# Designing an Antibody Against a Putative tRNA Methyltransferase

The target is a putative tRNA (cytidine(34)-2'-O)-methyltransferase from Elusimicrobiota, possibly one domain of it.

Target sequence: MNIVLINPEIPFNTGNIGRSCVATGTKLHLVGKLGFKIEDKEIRRSGLDYWVNLDYKTYKDFDGFLSSVENKESMFFFSTKGKKSFWDIKYPPDSYLIFGSESCGFPKEIYETYKEKLFTIPMTGPVRSLNLSTSAGVVLFEALRQQR

Starting antibody, heavy and light variable domains, each numbered sequentially from 1: VH: DVQLQESGPSLVKPSQTLSLTCSVTGDSVTSSDWSWIRKFPGNRLEYMGFVYSDGITYYNPSLKSRISITRDTSKNQYYLDLNSVTTEDTATYYCANLLLTYWGQGTLVTVSA VL: DIVLTQSPATLSVTPGNSVSLSCRASQSIGSALHWYQQKSHESPRLLIKYADELESGIPSRFSGSGSGTDFTLSINSVETEDFGMYFCQQFLTENMTFGGGTKLEIK

Computed backbone of the complex, before any changes:
Amino acid sequence: MNIVLINPEIPFNTGNIGRSCVATGTKLHLVGKLGFKIEDKEIRRSGLDYWVNLDYKTYKDFDGFLSSVENKESMFFFSTKGKKSFWDIKYPPDSYLIFGSESCGFPKEIYETYKEKLFTIPMTGPVRSLNLSTSAGVVLFEALRQQR
Amino acid sequence: DVQLQESGPSLVKPSQTLSLTCSVTGDSVTSSDWSWIRKFPGNRLEYMGFVYSDGITYYNPSLKSRISITRDTSKNQYYLDLNSVTTEDTATYYCANLLLTYWGQGTLVTVSA
Amino acid sequence: DIVLTQSPATLSVTPGNSVSLSCRASQSIGSALHWYQQKSHESPRLLIKYADELESGIPSRFSGSGSGTDFTLSINSVETEDFGMYFCQQFLTENMTFGGGTKLEIK
């Protein structure tokens, strides 16, 4: 299972997602500029030891990430602009669960190119979006539930 | 384009609650994360706290017992309440997004008897 | 709390000269640092994101560098419009903090 963050902006959201990835043996893909760099000394002092166990890779841009993907049909994009529910996805074993930035979501090109792979987390309450780390956790654990 | 505008009293008496409103245009108050910042006399800035898009709040530990940040989705506004103010709470108060890429104009609040 | 120490507190410069402003963090913050300018009677303006990324619409004479604990804002060929306060701000954790500021003034 793979989580992909495109242009993540808030380092503590990325940190929380990283913890979920370590806990589940999930690979994390960071596309674009990462908002922070954590030194080894800072990792040990802050109790972020899980980052040393994190399987992650950084990519300069989306095209760089895309060239690393063997099965492009295993990519699923999550956005409040998606018209299909994430409940309806049938996840292959090595799925890529792809999330946009906290403020802007995806670049326009991604919305246009991948509109048939764009999914939403249904919300019945008074909020229009979830925090990025919450969204990633919800989708990841549904995907893992299916892989059991 | 996102625009933020603070409103509220310019004068508050000691021991009262300071209450400010931030009006948001160009974005939904529930689609982004929103913060309050203040600048004291002498040019010191303090990040007071913020509310996540899902309504969860974080408060600066120095203010934790006195601060509340809330939202009203129907008015597209979010609010600052600071309880039990003293003259040391005299500052210019700003609303902004979480990472401070958009700022309001600021409003001076003076706390005096 | 992560303490940001800015130096110098005041920097006097003749227009046309170049300057560097320092921000030091009490612990590593990676690149989770923004630089702001605040002129008298204005709101702060974002100059540099993530330690080294120039904000759209900011003149190219501004640049940022550093990571971890030591950060620098550089202004090449200072213009009269650049005088004012400069702040660094860290956002590594939810407990975000500002530096004490550097006042840039005309010599």

Every structure described here was computed, and each change in binding was likewise predicted, not measured.

## 1. Heavy S53V

The first candidate carried one swap, heavy S53V in CDR-H2, and was predicted to bind better than the starting design. It became the parent.

In the starting design, heavy S53 made a hydrogen bond to target S129. V53 gave that up and packed against target S129 and L130 instead. Nearby, heavy D54 gained a hydrogen bond to the backbone of target N131. The likely reason for the gain is that valine, larger and apolar, suited L130 better than a small polar serine did.

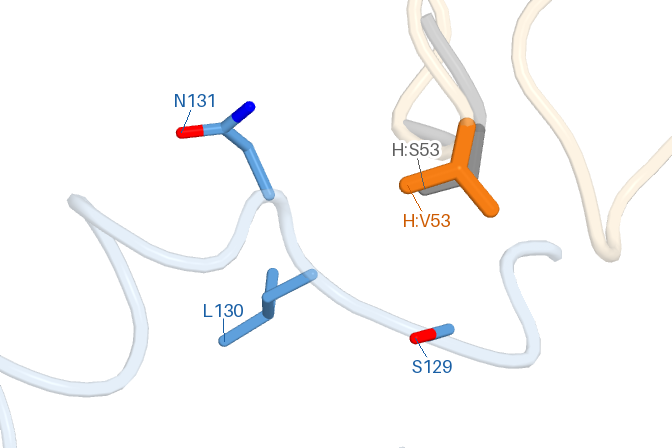
Heavy S53V in close-up, with the old side chain in gray, the new one in orange and target residues S129, L130 and N131 in blue. Only one of the repeated predictions is pictured each time, with dashes for its possible hydrogen bonds; a bond that most other predictions lack is treated as absent in the text.

## 2. Heavy Y52F and light A32Y

This candidate combined heavy Y52F in CDR-H2 with light A32Y in CDR-L1. It was expected to be a stronger binder than the parent, so both swaps were carried forward.

Heavy F52 kept the contacts Y52 had made, with target F12 and N131. On the light chain, A32 had only grazed target P11, whereas Y32 packed against P11 and F36. Heavy D54 also began to pack on N131, while light S31 lost a hydrogen bond to the backbone of target K37. Tyrosine's larger aromatic side chain probably helped by covering more of the target, but the two swaps were not tested apart.

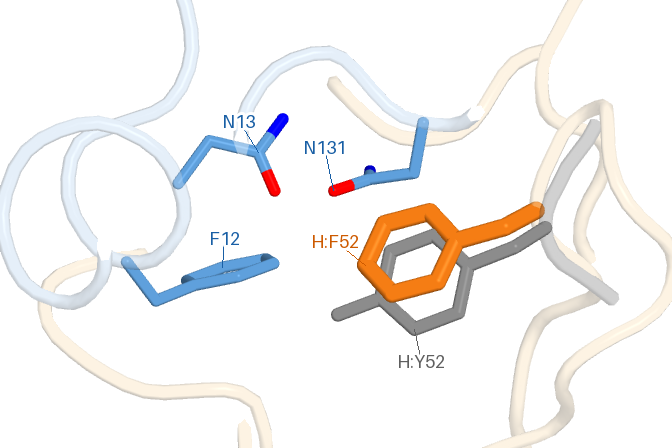
Heavy Y52F beside target residues F12, N13 and N131.

## 3. Heavy S32G with light G30L, S31L and F91I

Four swaps came together here: heavy S32G in CDR-H1, light G30L and S31L in CDR-L1, and light F91I in CDR-L3. The candidate was predicted to bind better, and all four passed into the new parent.

Light G30 and S31 had no lasting contact with the target. L30 now packed on target I38, E42, I43 and S46, and L31 on L34, K37 and I38. Against that, light F91 had packed on P11, while I91 made only glancing contacts. Heavy position 32 touched nothing steadily before or after. The new leucines may have helped by covering apolar helix residues, though this candidate cannot divide the credit among its swaps.

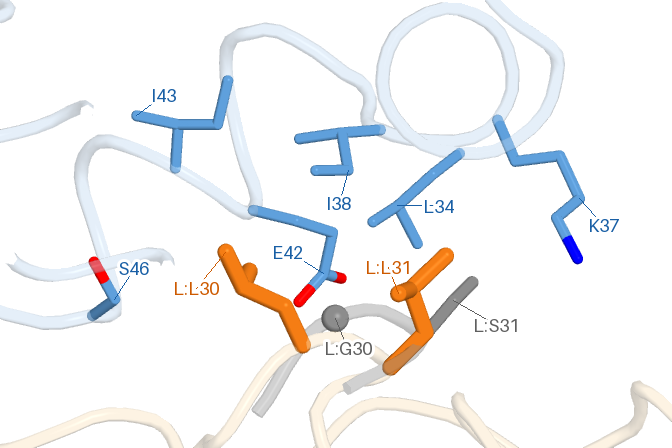
Light G30L and S31L beside target residues L34, K37, I38, E42, I43 and S46.

## 4. Heavy F52Y and D54L with light L31P and Y32N

This candidate changed heavy F52Y and D54L in CDR-H2, and light L31P and Y32N in CDR-L1. It was predicted to bind far worse, and the parent was kept.

All four positions had been in use. Heavy F52 packed on target F12 and N131; heavy D54 packed on L130 and N131 and hydrogen-bonded to the backbone of N131. Light L31 lay against L34, K37 and I38, and Y32 against P11, L34 and I38. The model could not place the new candidate reliably, so its contacts cannot be read. One possible reason is that leucine at heavy 54 cannot make the side-chain hydrogen bond that aspartate made, but the swaps were not separated.

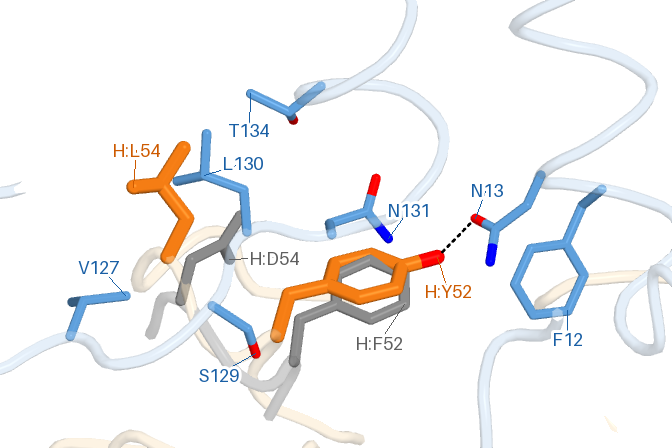
Heavy F52Y and D54L, drawn with target residues F12, N13, V127, S129, L130, N131 and T134.

## 5. Heavy L99F and light I91V

Here heavy L99F in CDR-H3 was paired with light I91V in CDR-L3. The result was expected to be a far weaker binder, and neither swap was kept.

In the parent, heavy L99 packed on target I10, while light I91 only brushed E9, P11 and F12. No dependable arrangement was predicted for the candidate. Since I91 had so little contact to lose, the bulkier phenylalanine at heavy 99 may have fitted poorly, but the contacts cannot settle it.

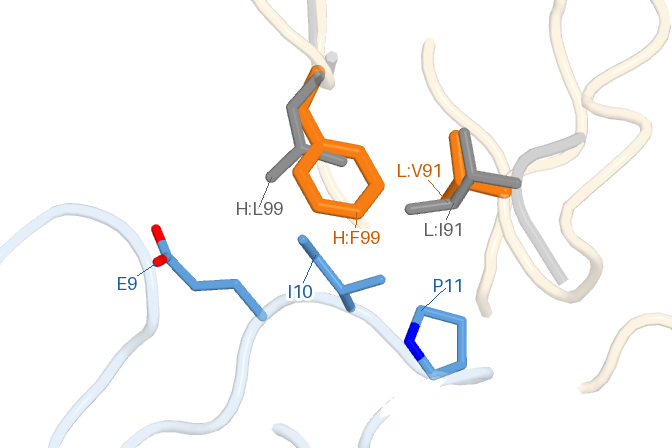
Heavy L99F and light I91V laid onto the earlier design's pose, near target residues E9, I10 and P11.

## 6. Heavy V53S and D54S with light L30I and E94I

The swaps were heavy V53S and D54S in CDR-H2, light L30I in CDR-L1 and light E94I in CDR-L3. Together they were predicted to make binding far worse, and the parent stood.

Heavy V53 had packed on target S129 and L130, next to D54 with its contacts to L130 and N131. Light L30 had packed on I38, E42, I43 and S46, and light E94 on F12. Once again the model gave no trustworthy placement. Losing apolar bulk at heavy 53 may have contributed, but with four swaps at once no single one can be blamed.

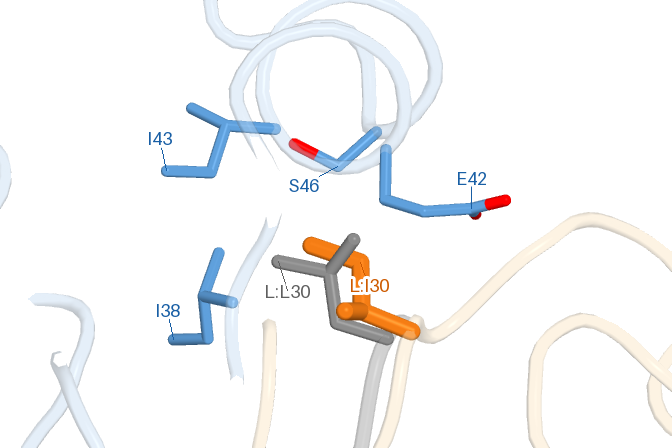
Light L30I laid onto the earlier design's pose, near target residues I38, E42, I43 and S46.

## 7. Heavy T30S and light S28N

This candidate joined heavy T30S in CDR-H1 to light S28N in CDR-L1. It was predicted to bind better, and it became the parent with both swaps in place.

Heavy position 30 merely grazed target R128, as threonine and as serine. Light S28 had hydrogen-bonded to target E42; N28 instead bonded to S46 and to the backbone of I43. Its neighbors shifted too: light L30 gained R44 but lost E42 and S46, and light L31 added K41 and I43. Asparagine's longer polar side chain probably explains the new hydrogen bonds, though the pair was not split.

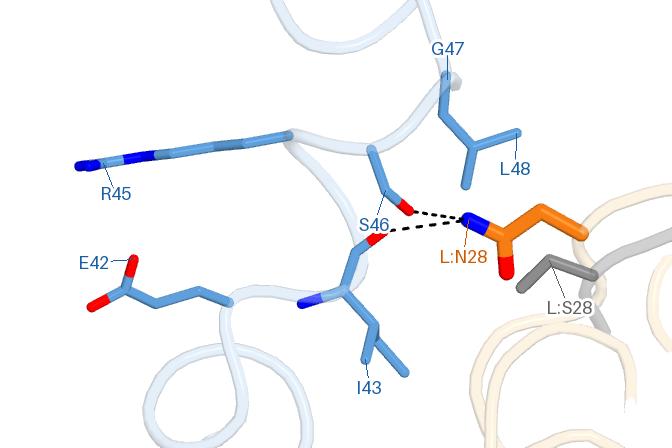
Light S28N beside target residues E42, I43, R45, S46, G47 and L48.

## 8. Heavy I56T and light D52Y

The swaps were heavy I56T and light D52Y, both in second CDR loops. Predicted binding was about the same as the parent's, so the parent was left unchanged.

Heavy position 56 had no steady target contact with either residue. Light D52 had formed a salt bridge with target K37, which Y52 only skimmed, and light L31 lost its packing on K41. Tyrosine carries no negative charge to pair with lysine, yet the loss cost little overall. That suggests the salt bridge contributed modestly, unless I56T offset it.

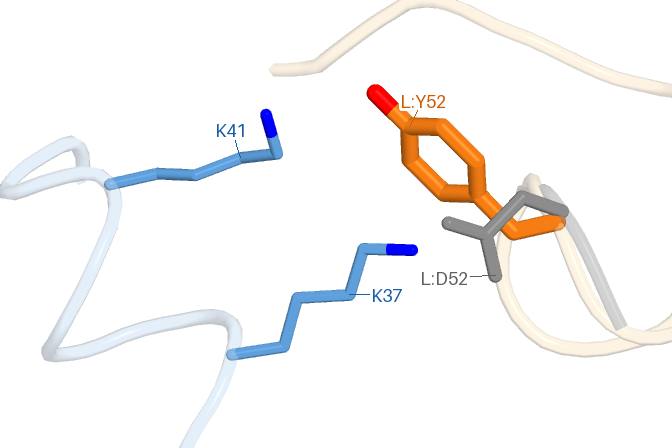
Light D52Y beside target residues K37 and K41.

## 9. Light L31E

A single swap, light L31E in CDR-L1, was tested alone. The candidate was predicted to bind worse, and leucine stayed.

Light L31 had packed on target L34, K37, I38, K41 and I43. E31 just touched K37. Other contacts shifted as well: light N28 lost its hydrogen bond to the backbone of I43, L30 lost R44 and Y32 lost I38, while heavy L99 gained E9. Glutamate's charge might seem suited to the lysines, but it probably did not repay the lost apolar packing.

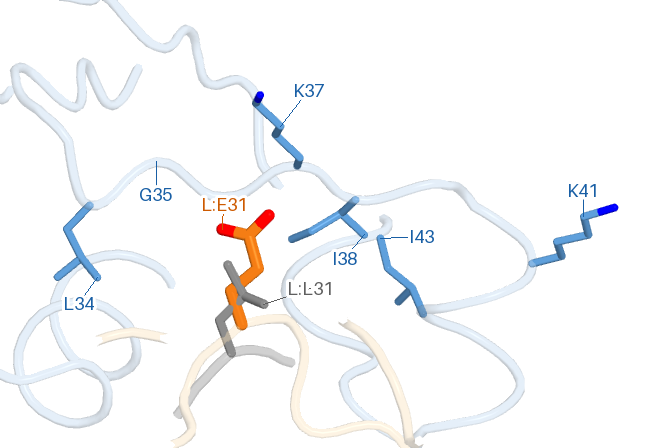
Light L31E beside target residues L34, G35, K37, I38, K41 and I43.

## 10. Heavy F50L and D54S

Two CDR-H2 swaps, heavy F50L and D54S, made up this candidate. It was expected to be a far weaker binder, and the parent was retained.

Heavy F50 had packed on target F12. Heavy D54 had packed on L130 and N131 and hydrogen-bonded to the backbone of N131. The model did not settle on a reliable arrangement for the candidate. Leucine lacks the aromatic ring that F50 set against F12, which may have mattered, but D54S could equally be responsible.

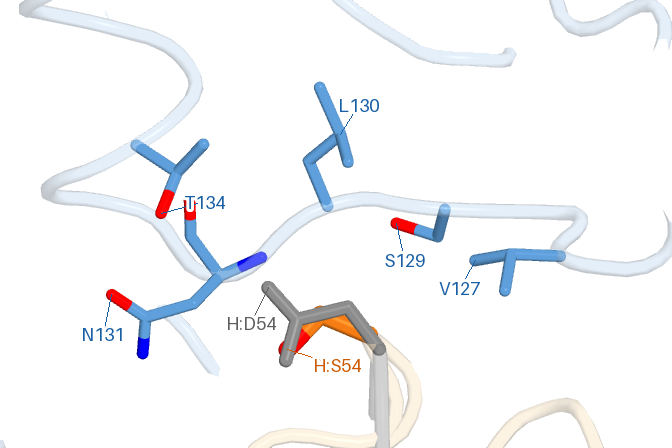
Heavy D54S laid onto the earlier design's pose, near target residues V127, S129, L130, N131 and T134.

## 11. Light L30G and L31K

Here two neighbors in CDR-L1 changed, light L30G and L31K. The candidate was predicted to bind far worse and was not carried forward.

Light L30 had packed on target I38, I43, R44 and L48; G30 only grazed D40. L31 had its broad contact with the helix residues, while K31 held no steady contact at all. Light Y32 also lost L34 and I38. The likeliest reason is the loss of two apolar side chains from an apolar patch, with lysine further disfavored near K37 and K41.

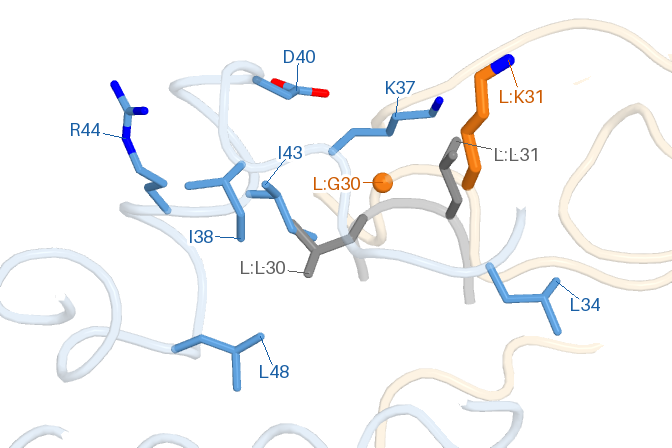
Light L30G and L31K beside target residues L34, K37, I38, D40, I43, R44 and L48.

## 12. Heavy F50L with light L31M, Y32L and D52W

This candidate held heavy F50L in CDR-H2, light L31M and Y32L in CDR-L1, and light D52W in CDR-L2. It was predicted to bind far worse, and the parent remained.

Heavy L50 lost steady contact with the target, including F12. Light M31 packed only on K37, and L32 packed on P11 and G35 but no longer on L34 or I38. Light W52 formed no steady contact in place of the salt bridge to K37. Contact thinned at all four positions, which plausibly explains the result without showing which swap cost most.

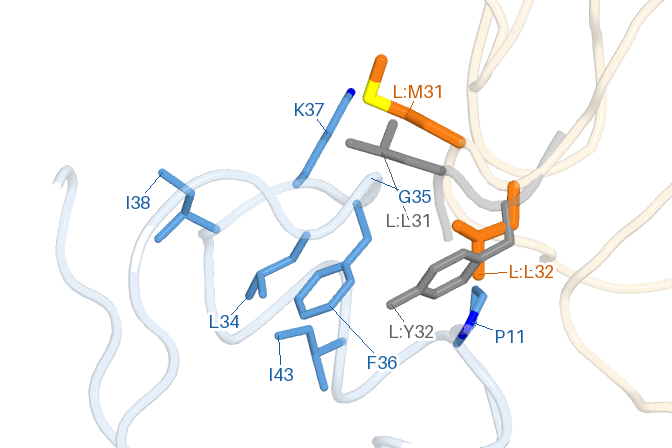
Light L31M and Y32L beside target residues P11, L34, G35, F36, K37, I38 and I43.

## 13. Heavy D33Q and L99G

Heavy D33Q in CDR-H1 and heavy L99G in CDR-H3 were tested together. Predicted binding was far worse, and neither swap was adopted.

Heavy D33 had barely met target I10, whereas L99 had packed on it. The candidate could not be placed with confidence. Glycine has no side chain to cover I10, which may account for part of the loss, although D33Q was never tested separately.

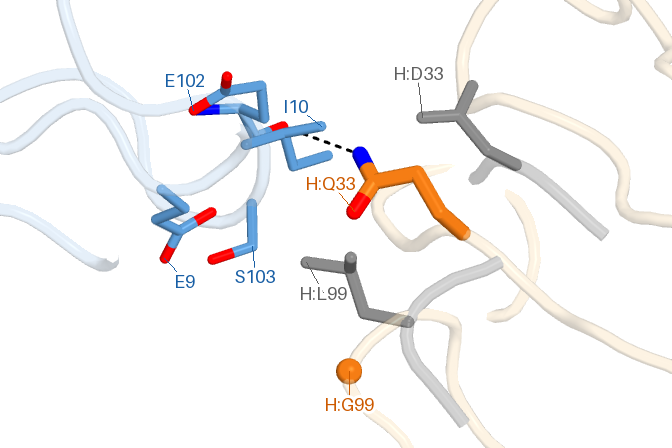
Heavy D33Q and L99G, drawn with target residues E9, I10, E102 and S103.

## 14. Heavy V53S and light L30G

This candidate paired heavy V53S in CDR-H2 with light L30G in CDR-L1. It was expected to be a far weaker binder, so the parent was kept.

Heavy S53 again hydrogen-bonded to target S129 but lost the packing on L130. Light G30 made no steady contact, and light L31 lost K41 and I43. Both swaps removed apolar bulk, a likely reason for the loss; their separate shares are unknown.

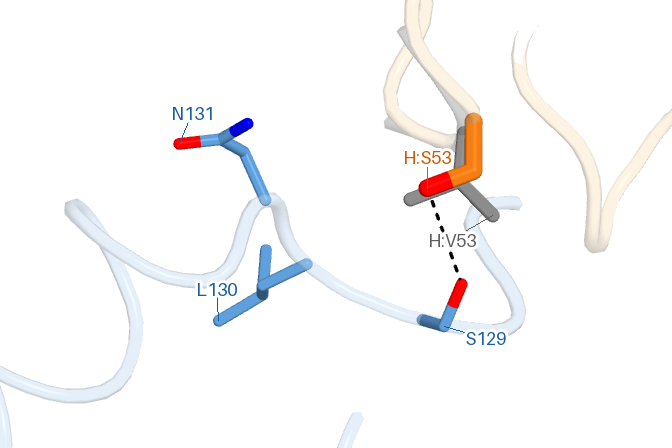
Heavy V53S beside target residues S129, L130 and N131.

## 15. Heavy L98F and light L30Q

The swaps were heavy L98F in CDR-H3 and light L30Q in CDR-L1. Together they were predicted to bind worse, and the parent was unchanged.

Heavy F98 kept target I10 and added F12, but heavy L99 lost I10 and light M96 lost F12. Light Q30 still packed on I38 and I43, though no longer on R44 or L48. Glutamine's polarity may suit this apolar patch less well than leucine, but L98F could also have contributed.

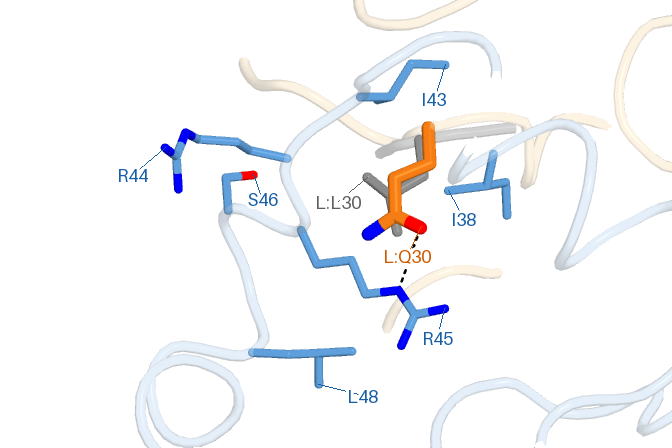
Light L30Q beside target residues I38, I43, R44, R45, S46 and L48.

## 16. Heavy D54E and light L92A

Heavy D54E in CDR-H2 was joined to light L92A in CDR-L3. The candidate was predicted to bind worse and was set aside.

Heavy E54 kept the hydrogen bond to the backbone of target N131 and added one to T134, but lost its packing on L130. Light L92 had only brushed the target, while A92 packed on L48. Light N28 lost its bond to the backbone of I43. With contacts both gained and lost, they do not clearly explain the outcome.

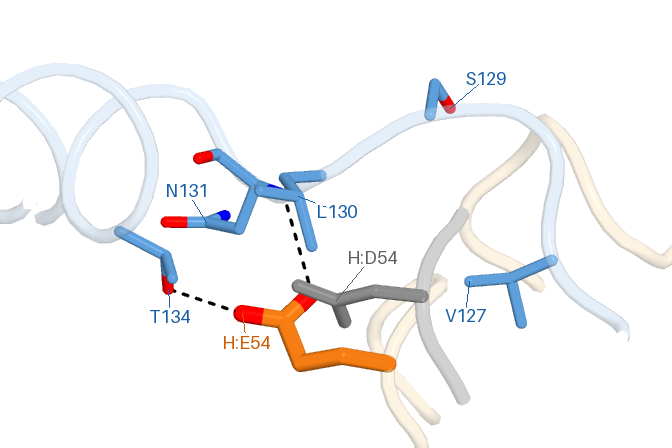
Heavy D54E beside target residues V127, S129, L130, N131 and T134.

## The best design

The overall best was the parent established with heavy T30S and light S28N. It was predicted to bind far better than the starting design.

Final sequence: VH: DVQLQESGPSLVKPSQTLSLTCSVTGDSVSSGDWSWIRKFPGNRLEYMGFVFVDGITYYNPSLKSRISITRDTSKNQYYLDLNSVTTEDTATYYCANLLLTYWGQGTLVTVSA VL: DIVLTQSPATLSVTPGNSVSLSCRASQNILLYLHWYQQKSHESPRLLIKYADELESGIPSRFSGSGSGTDFTLSINSVETEDFGMYFCQQILTENMTFGGGTKLEIK

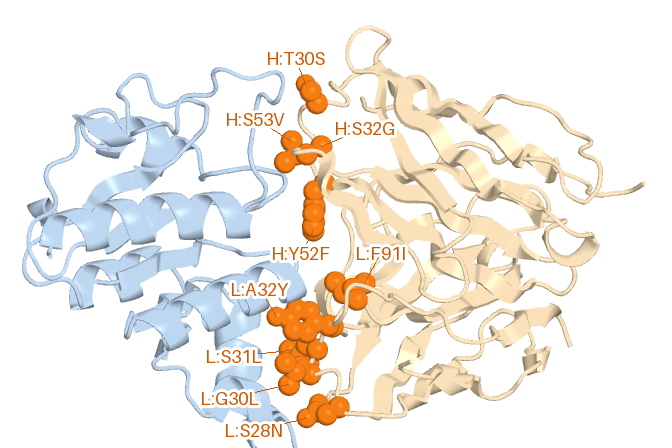
The whole final complex, with the target in pale blue, the binder in pale orange and the side chains that differ from the start as orange spheres.

## What this target wants from a binder

The predictions favor an apolar surface with a few well-placed polar contacts. On the light chain, positions 30 and 31 want leucine against target L34, I38 and I43. Glutamate at 31 was worse on its own; the other replacements at these two positions also lost ground, but always in company. Tyrosine at 32 suits P11, L34 and I38, and asparagine at 28 can bond to S46 and the backbone of I43.

On the heavy chain, aromatic residues at 50 and 52 face target F12, valine at 53 covers L130, and leucines at 98 and 99 meet I10. Aspartate at 54 reaches the backbone of N131; leucine, serine and glutamate there all appeared in weaker candidates, though never alone.

The predictions advise against charge at light 31, and more tentatively against glycine at light 30 or heavy 99 and serine at heavy 53. Light 52 looks more forgiving, since losing its salt bridge to K37 in one pairing left predicted binding about level.